The target was a DUF3757 domain-containing protein from Pseudomonas, possibly a single domain of it, with this sequence: MQNRLATSLAVLTLALAGQAWAETPVLTATCPRAGDINQHPGSEGYTYDAKGPGGSQWTGENPETGIEYKVAFVSASYKASTQAVICDYEGDGDAGIRLTLKAVQDWKPSQDTDWKDGFCKSGETSRCGFSYSALITTQ

The starting design was a 69-residue minibinder: NARARKAAIRFLRAVDREFSGFKDKDLLLRIALAVFERYLKENGLVKSEKELEEIRGFFRRFFKVYFNQ

This is the structural model for those sequences.
Amino acid sequence: MQNRLATSLAVLTLALAGQAWAETPVLTATCPRAGDINQHPGSEGYTYDAKGPGGSQWTGENPETGIEYKVAFVSASYKASTQAVICDYEGDGDAGIRLTLKAVQDWKPSQDTDWKDGFCKSGETSRCGFSYSALITTQ
Amino acid sequence: NARARKAAIRFLRAVDREFSGFKDKDLLLRIALAVFERYLKENGLVKSEKELEEIRGFFRRFFKVYFNQ
């Protein structure tokens, strides 16, 4: 966005002559699609992971043994207190997966999404996209 | 009892959403479980003490997973 002299003439509401505003990097992500989740046997059930942005990893577990997962995305949440994005999935019976991406700095809902007050209820991960600046923990 | 277990998972997600900042996780578990047991009884979702004990165990295991205890 460019500055204009407003003192000369009429007030101009905005002017953009070819320069970008957003000078900080903005990264985007969504919850993993259910088909991209990897399931592994754990000590008391299953652990789950999926590739996250920038070489990071979504992680989670389901303590119920013997369940072959078949799940669909149902919601995403952002917890400001822990700076974590949480993705929830439901399946038949007691099948359920929660994946977490930690250390999400400057989280914001993406435009044109179903986010409301840090919660996004949708069956489509694309409806729950978000932006962030970095994946780091504060010390 | 798949219906009760699914209800437990859904209830635990709601508890986590609303009370994720609550410090005393043991107290949260006790209260949440008591509320959930009342829900089960009021809705006829468990029919025996054995089923109730099984769902308590399930609820506690998932609580630990969801709250990283």

The site combined strand residues of the target, including Lys79, Asp88, Glu90, Arg98 and Phe119, with acidic loops around Pro63 and Glu64 and from Gly91 to Gly96. The binder faced it with helices 1 and 3. All structures were computed, and every effect on binding reflects a prediction model's judgement of the interface, not a measurement. Each candidate was made from, and compared with, the best design so far, called the incumbent.

## Candidate 1: S20W

The S20W swap was predicted to be harmful. The binder's Ser20, in a loop, had rested against the target's Lys79, and with tryptophan there the complex could not be modelled with confidence. The large indole ring may have been too bulky for this spot. The starting design remained the incumbent.

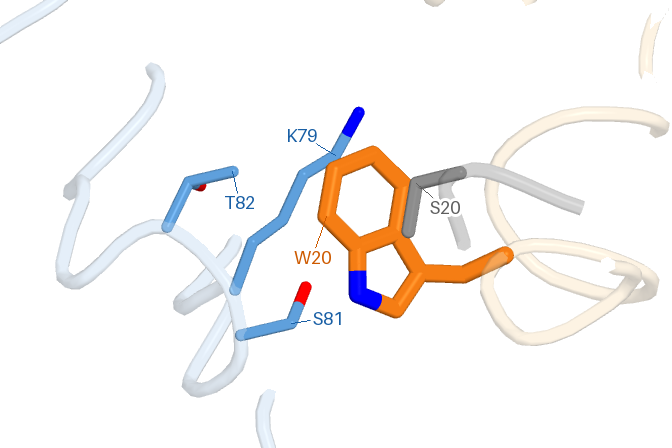
S20W near the target's Lys79, Ser81 and Thr82, with the old side chain in gray, the new one in orange and target residues in blue. In every panel, a dashed line is a polar contact in that particular model; a bond that most other predictions lack is treated as absent in the text.

## Candidate 2: G21D and F62N

Together, G21D and F62N were predicted to be helpful. In helix 3, the binder's Phe62 had packed against the target's Asn62, Pro63 and Glu64. Asparagine kept the Pro63 contact and hydrogen-bonded to Glu64, so an amide may have suited this polar loop better than a ring. The binder's loop residue 21, previously without a steady contact, now grazed the target's Ser81, while the binder's Arg13 stopped packing on Glu90. Neither swap could be credited alone, and both were carried forward.

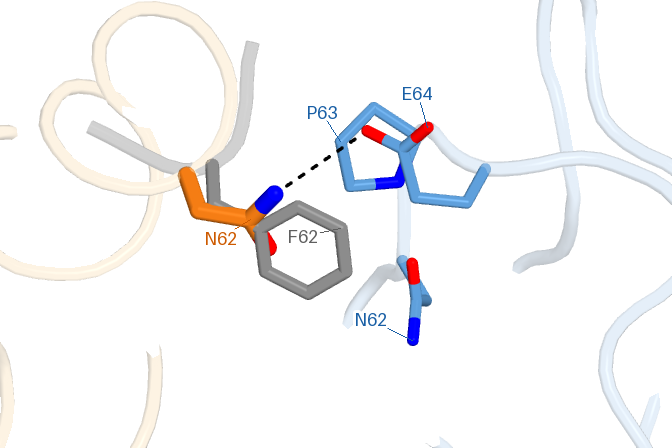
The binder's F62N beside the target's Asn62, Pro63 and Glu64.

## Candidate 3: I9K

I9K was predicted to be very helpful. In the incumbent, Ile9 of helix 1 had no steady partner. Lysine hydrogen-bonded to the target's Asn62 and to the backbone of Asp94 and Gly96, and also packed against those loop residues. Its long chain and terminal ammonium group probably reached oxygen atoms that isoleucine could not use.

Nearby, the binder's Lys6 traded a hydrogen bond to the target's Gly91 backbone for a salt bridge with Asp92 and a main-chain bond with Gly93, and the binder's Phe58 gained packing on Asp94. This candidate became the incumbent.

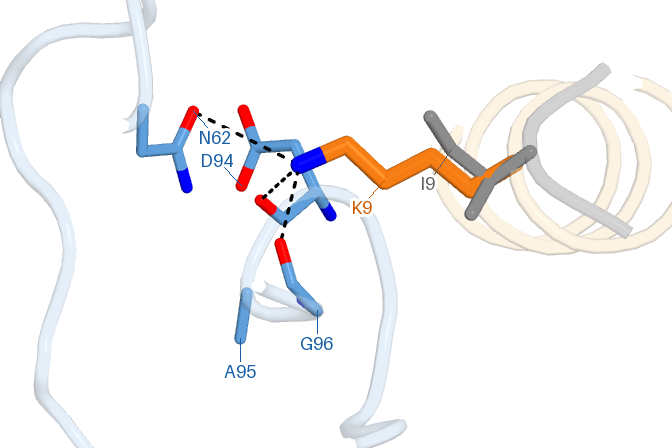
I9K with the target's Asn62, Asp94, Ala95 and Gly96.

## Candidate 4: K9I, R13W and D26E

The combination of K9I, R13W and D26E was predicted to be very harmful, and gave no reliable binding pose. It removed the hydrogen-bonding side chain of the binder's Lys9, along with Arg13, which had packed on the target's Asp88 and paired with Glu90. Asp26, in helix 2, had made no steady contact. Undoing the earlier lysine gain likely contributed, although the swaps could not be separated. None was kept.

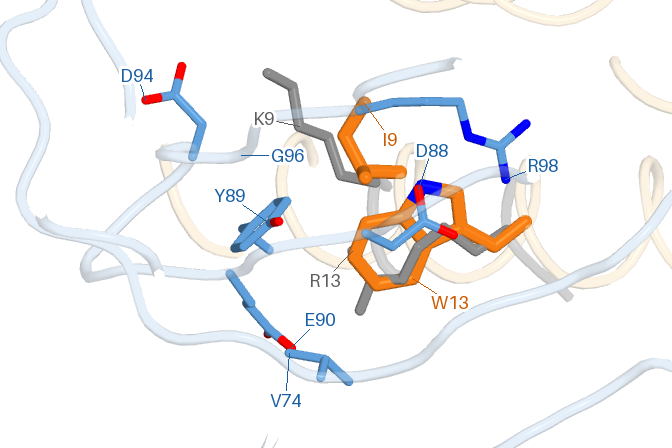
R13W and K9I among target residues including Asp88, Glu90, Asp94 and Gly96.

## Candidate 5: D16P, S20N and F58Y

A large harmful effect was predicted for D16P, S20N and F58Y, so the incumbent stood. The binder's Asp16 had formed salt bridges with the target's Lys79 and Arg98, whereas proline only brushed Arg98 and might also have distorted helix 1. Asn20 skimmed Lys79 as serine had, and Tyr58 preserved the packing on Glu64 and Asp94. The proline was thus the likeliest cause, and a new hydrogen bond from the binder's Gln69 backbone to Lys79 did not compensate.

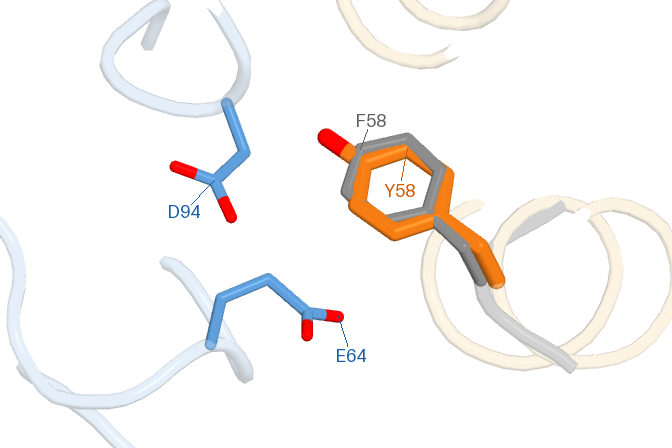
F58Y against the target's Glu64 and Asp94.

## Candidate 6: R5K, R10D and A14F

R5K, R10D and A14F, all in helix 1, were jointly predicted to be strongly harmful and were discarded. Where the binder's Arg10 had paired with the target's Glu90, aspartate set one negative charge beside another, a plausible source of the loss. Lys5 retained a salt bridge to Asp94 but not to Glu64, and position 14 still had no steady partner. The binder's Lys9 picked up Glu90 and the Gly91 backbone, while Lys6 lost its bonds to Asp92 and Gly93.

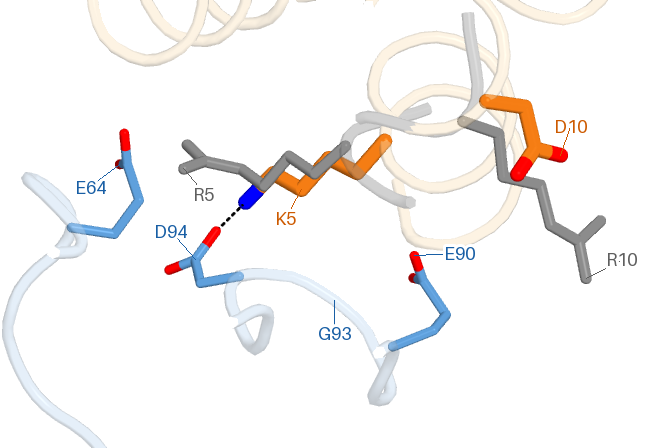
R5K and R10D with the target's Glu64, Glu90, Gly93 and Asp94.

## Candidate 7: V35T

V35T was predicted to be harmless, but offered no gain and was not adopted. Neither valine nor the similarly shaped threonine at this helix 2 position made steady contact with the target, which probably explained the tolerance.

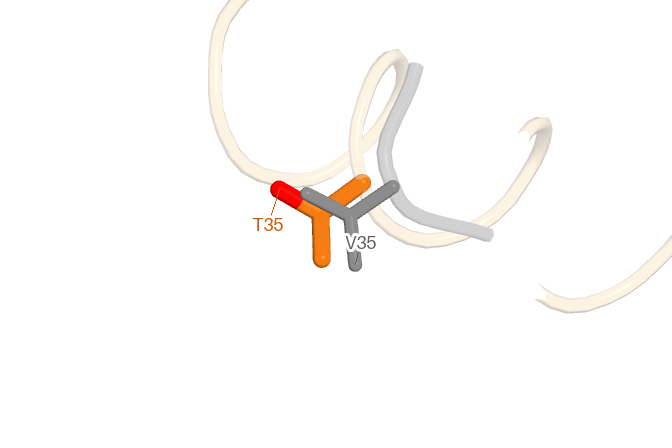
V35T, with no target residue close enough to be drawn.

## Candidate 8: K6I and R61Y

The prediction for K6I with R61Y was severely harmful, and no trustworthy complex emerged. The binder's Lys6 had formed salt bridges with the target's Glu90 and Asp92, while Arg61 in helix 3 had lain on Pro63 and paired with Glu64. Uncharged replacements presumably weakened the hold of both helices on the acidic surface, though their shares were unresolved. The incumbent was retained.

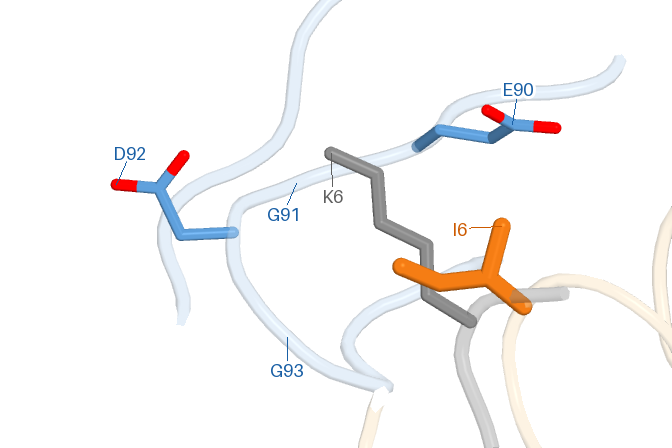
K6I beside the target's Glu90, Gly91, Asp92 and Gly93.

## Candidate 9: R5A

R5A was predicted to be harmless. Alanine gave up the salt bridges from the binder's Arg5 to the target's Glu64 and Asp94, yet still packed on Gly93 and Asp94. Near the start of helix 1, those ion pairs may have been too exposed to water to add much. With no improvement, arginine stayed.

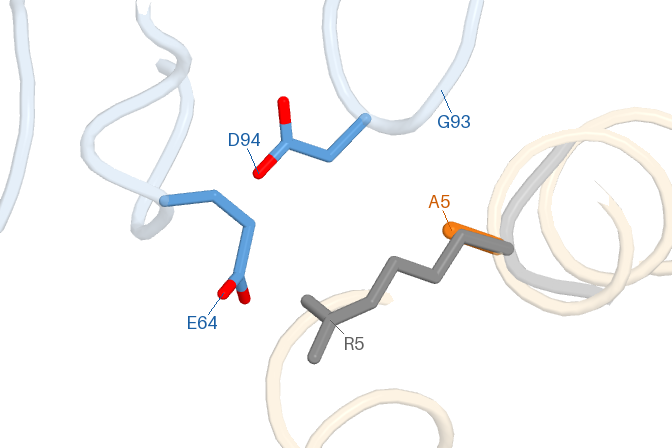
R5A near the target's Glu64, Gly93 and Asp94.

## Candidate 10: R5A and K64A

Pairing R5A with K64A was also predicted to be harmless. The binder's Ala5 again kept only the packing on the target's Gly93 and Asp94, and its position 64, in helix 3, had no steady contact before or after. Both positive charges appeared dispensable, but the incumbent was unchanged.

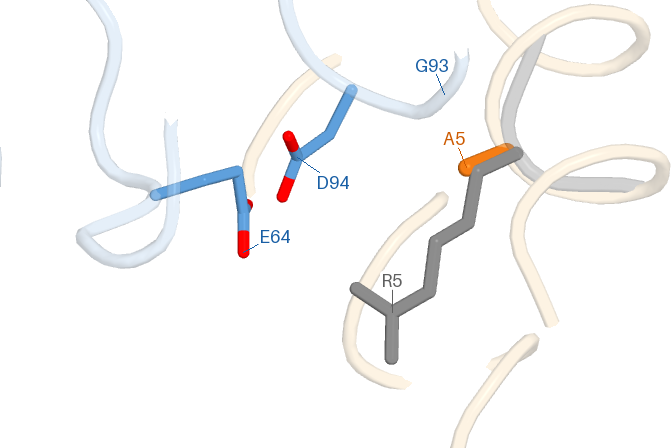
R5A, from the paired swaps, with the target's Glu64, Gly93 and Asp94.

## Candidate 11: K64A

On its own, K64A was predicted to be neutral and was not carried forward. The binder's Lys64 had not engaged the target steadily, nor did alanine, so shortening it apparently cost the interface nothing.

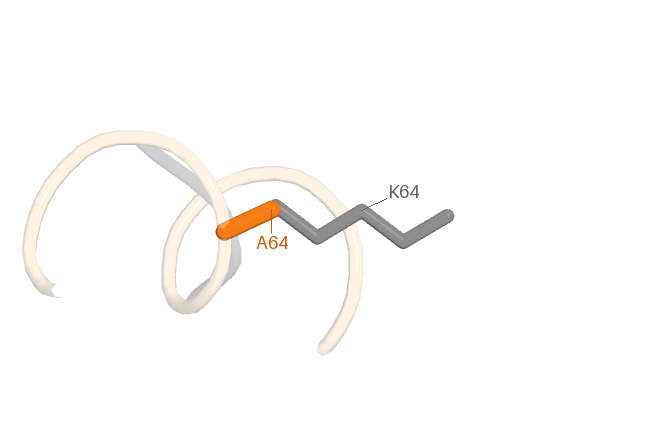
K64A, with no target residue near enough to show.

## Candidate 12: A7L, K64A and F67M

A7L, K64A and F67M were predicted to be helpful as a set, and all entered the new incumbent. None of these binder positions, in helices 1 and 3, contacted the target steadily before or after, so the contacts did not explain the gain. Since K64A alone had been neutral, leucine or methionine may have improved the binder's internal packing, but neither was tested separately.

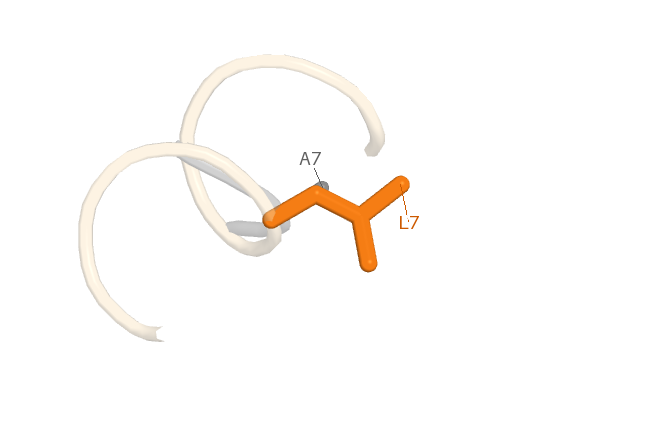
A7L, with no target residue within drawing distance.

## Candidate 13: D16Q

D16Q was predicted to be very harmful and was rejected. The salt bridges from the binder's Asp16 to the target's Lys79 and Arg98 gave way to a hydrogen bond with Arg98, suggesting that this basic patch needed a negative charge and not merely a polar group. The binder's Lys6 also lost its bonds to Asp92 and Gly93, and Lys9 its bond to the target's Asn62. New contacts with the target's Lys79, Ser81 and Gly91 did not offset these losses.

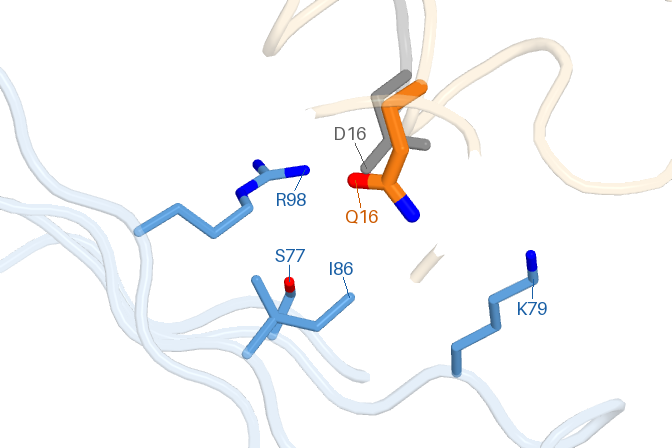
D16Q with the target's Ser77, Lys79, Ile86 and Arg98.

## Candidate 14: K9E, R13H and F58D

For K9E, R13H and F58D, the predicted effect was highly harmful, with no dependable placement on the target. Glutamate could not donate the hydrogen bonds of the binder's Lys9, and the shorter, mostly neutral histidine was a poor substitute for Arg13 at the target's Glu90. Aspartate replaced a ring that had packed on Glu64 and Asp94. Charge repulsion was a reasonable explanation, though no swap was isolated, and the incumbent remained.

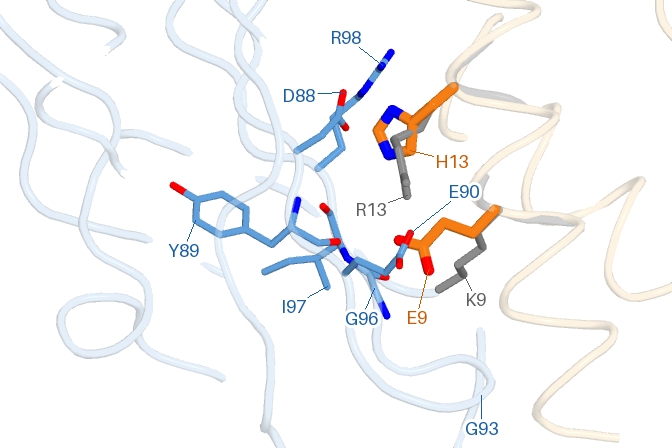
K9E and R13H, laid onto the earlier design's pose, near target residues including Asp88, Glu90, Gly93 and Gly96.

## Candidate 15: R61V

The single swap R61V was predicted to be strongly harmful. Valine still packed on the target's Pro63, but the salt bridge from the binder's Arg61 to Glu64 was gone. The binder's Lys9 paired with Glu64 and released the target's Asn62, while Lys6 traded its Asp92 and Gly93 bonds for one to Gly91. Arginine seemed to steady the wider interface, and it was retained.

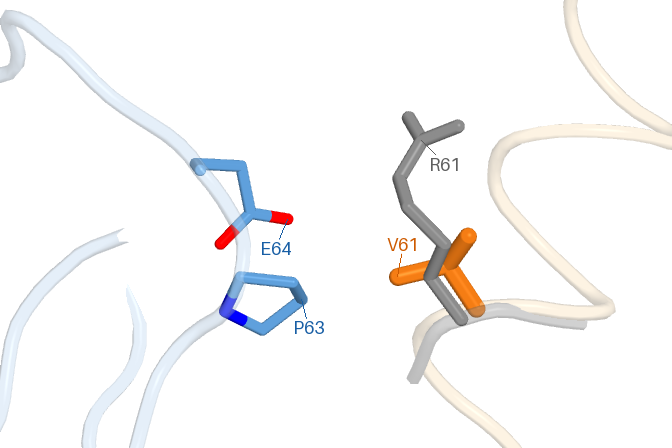
R61V beside the target's Pro63 and Glu64.

## Candidate 16: R5E

Despite reversing a charge, R5E was predicted to be harmless. The binder's Arg5 had paired with the target's Asp94; glutamate lay close to that like charge and packed on Gly93, which the binder's Lys6 ceased to pack against. As with alanine, charge here appeared to matter little. The swap was not adopted.

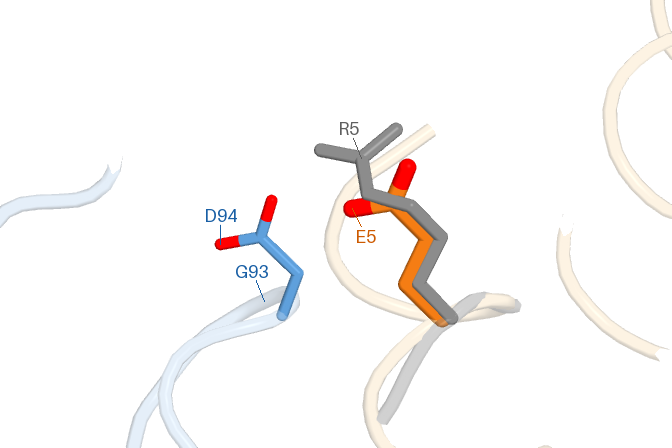
R5E near the target's Gly93 and Asp94.

## Candidate 17: R13G and V65E

R13G with V65E was predicted to be very harmful, leaving the binder without a credible pose. Glycine removed the contacts of the binder's Arg13 with the target's Asp88 and Glu90, and may have loosened helix 1. In helix 3, Val65 had packed on the target's Glu61 and Pro63, where glutamate would probably be repelled. Either could have been responsible, and neither was kept.

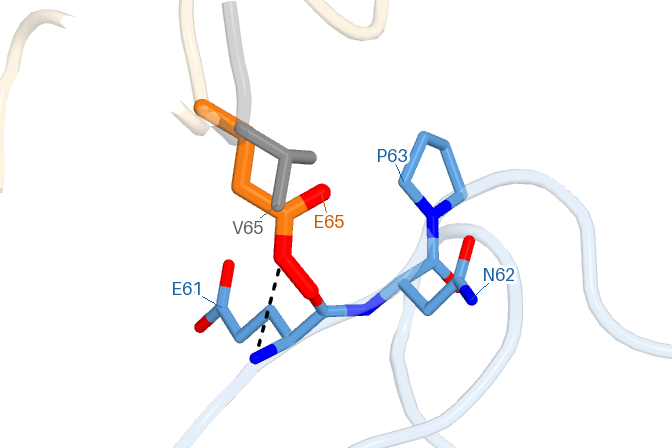
V65E with the target's Glu61, Asn62 and Pro63.

## The resulting design

Candidate 12 was the best overall, carrying A7L, I9K, G21D, F62N, K64A and F67M. It was predicted to bind far better than the starting design, through a confidently modelled interface.

Its sequence was: NARARKLAKRFLRAVDREFSDFKDKDLLLRIALAVFERYLKENGLVKSEKELEEIRGFFRRNFAVYMNQ

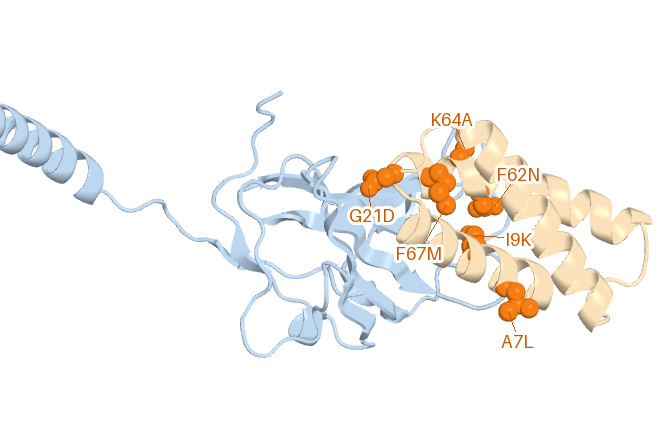
The whole final complex, with the target in pale blue, the binder in pale orange and side chains that differ from the start as orange spheres.

The predictions favored a binder that matched the target's charges locally. Single swaps gave the clearest support to lysine at binder position 9, donating hydrogen bonds to the target's Asn62 and the Asp94 and Gly96 backbone; aspartate at 16, facing Lys79 and Arg98; and arginine at 61, pairing with Glu64. Evidence from combined swaps supported the binder's basic Lys6, Arg10 and Arg13 along the target's acidic stretch from Asp88 to Asp92. It also favored, on the binder, a small polar residue at 62 and nonpolar packing at 58 and 65.

Binder positions 5, 35 and 64 tolerated the swaps tried singly, so not every modelled salt bridge was important. The predictions disfavored removing the charge at 16 or 61 and placing tryptophan at 20. Less directly, they argued against acidic residues at 9, 10, 58 or 65, and against proline or glycine within helix 1.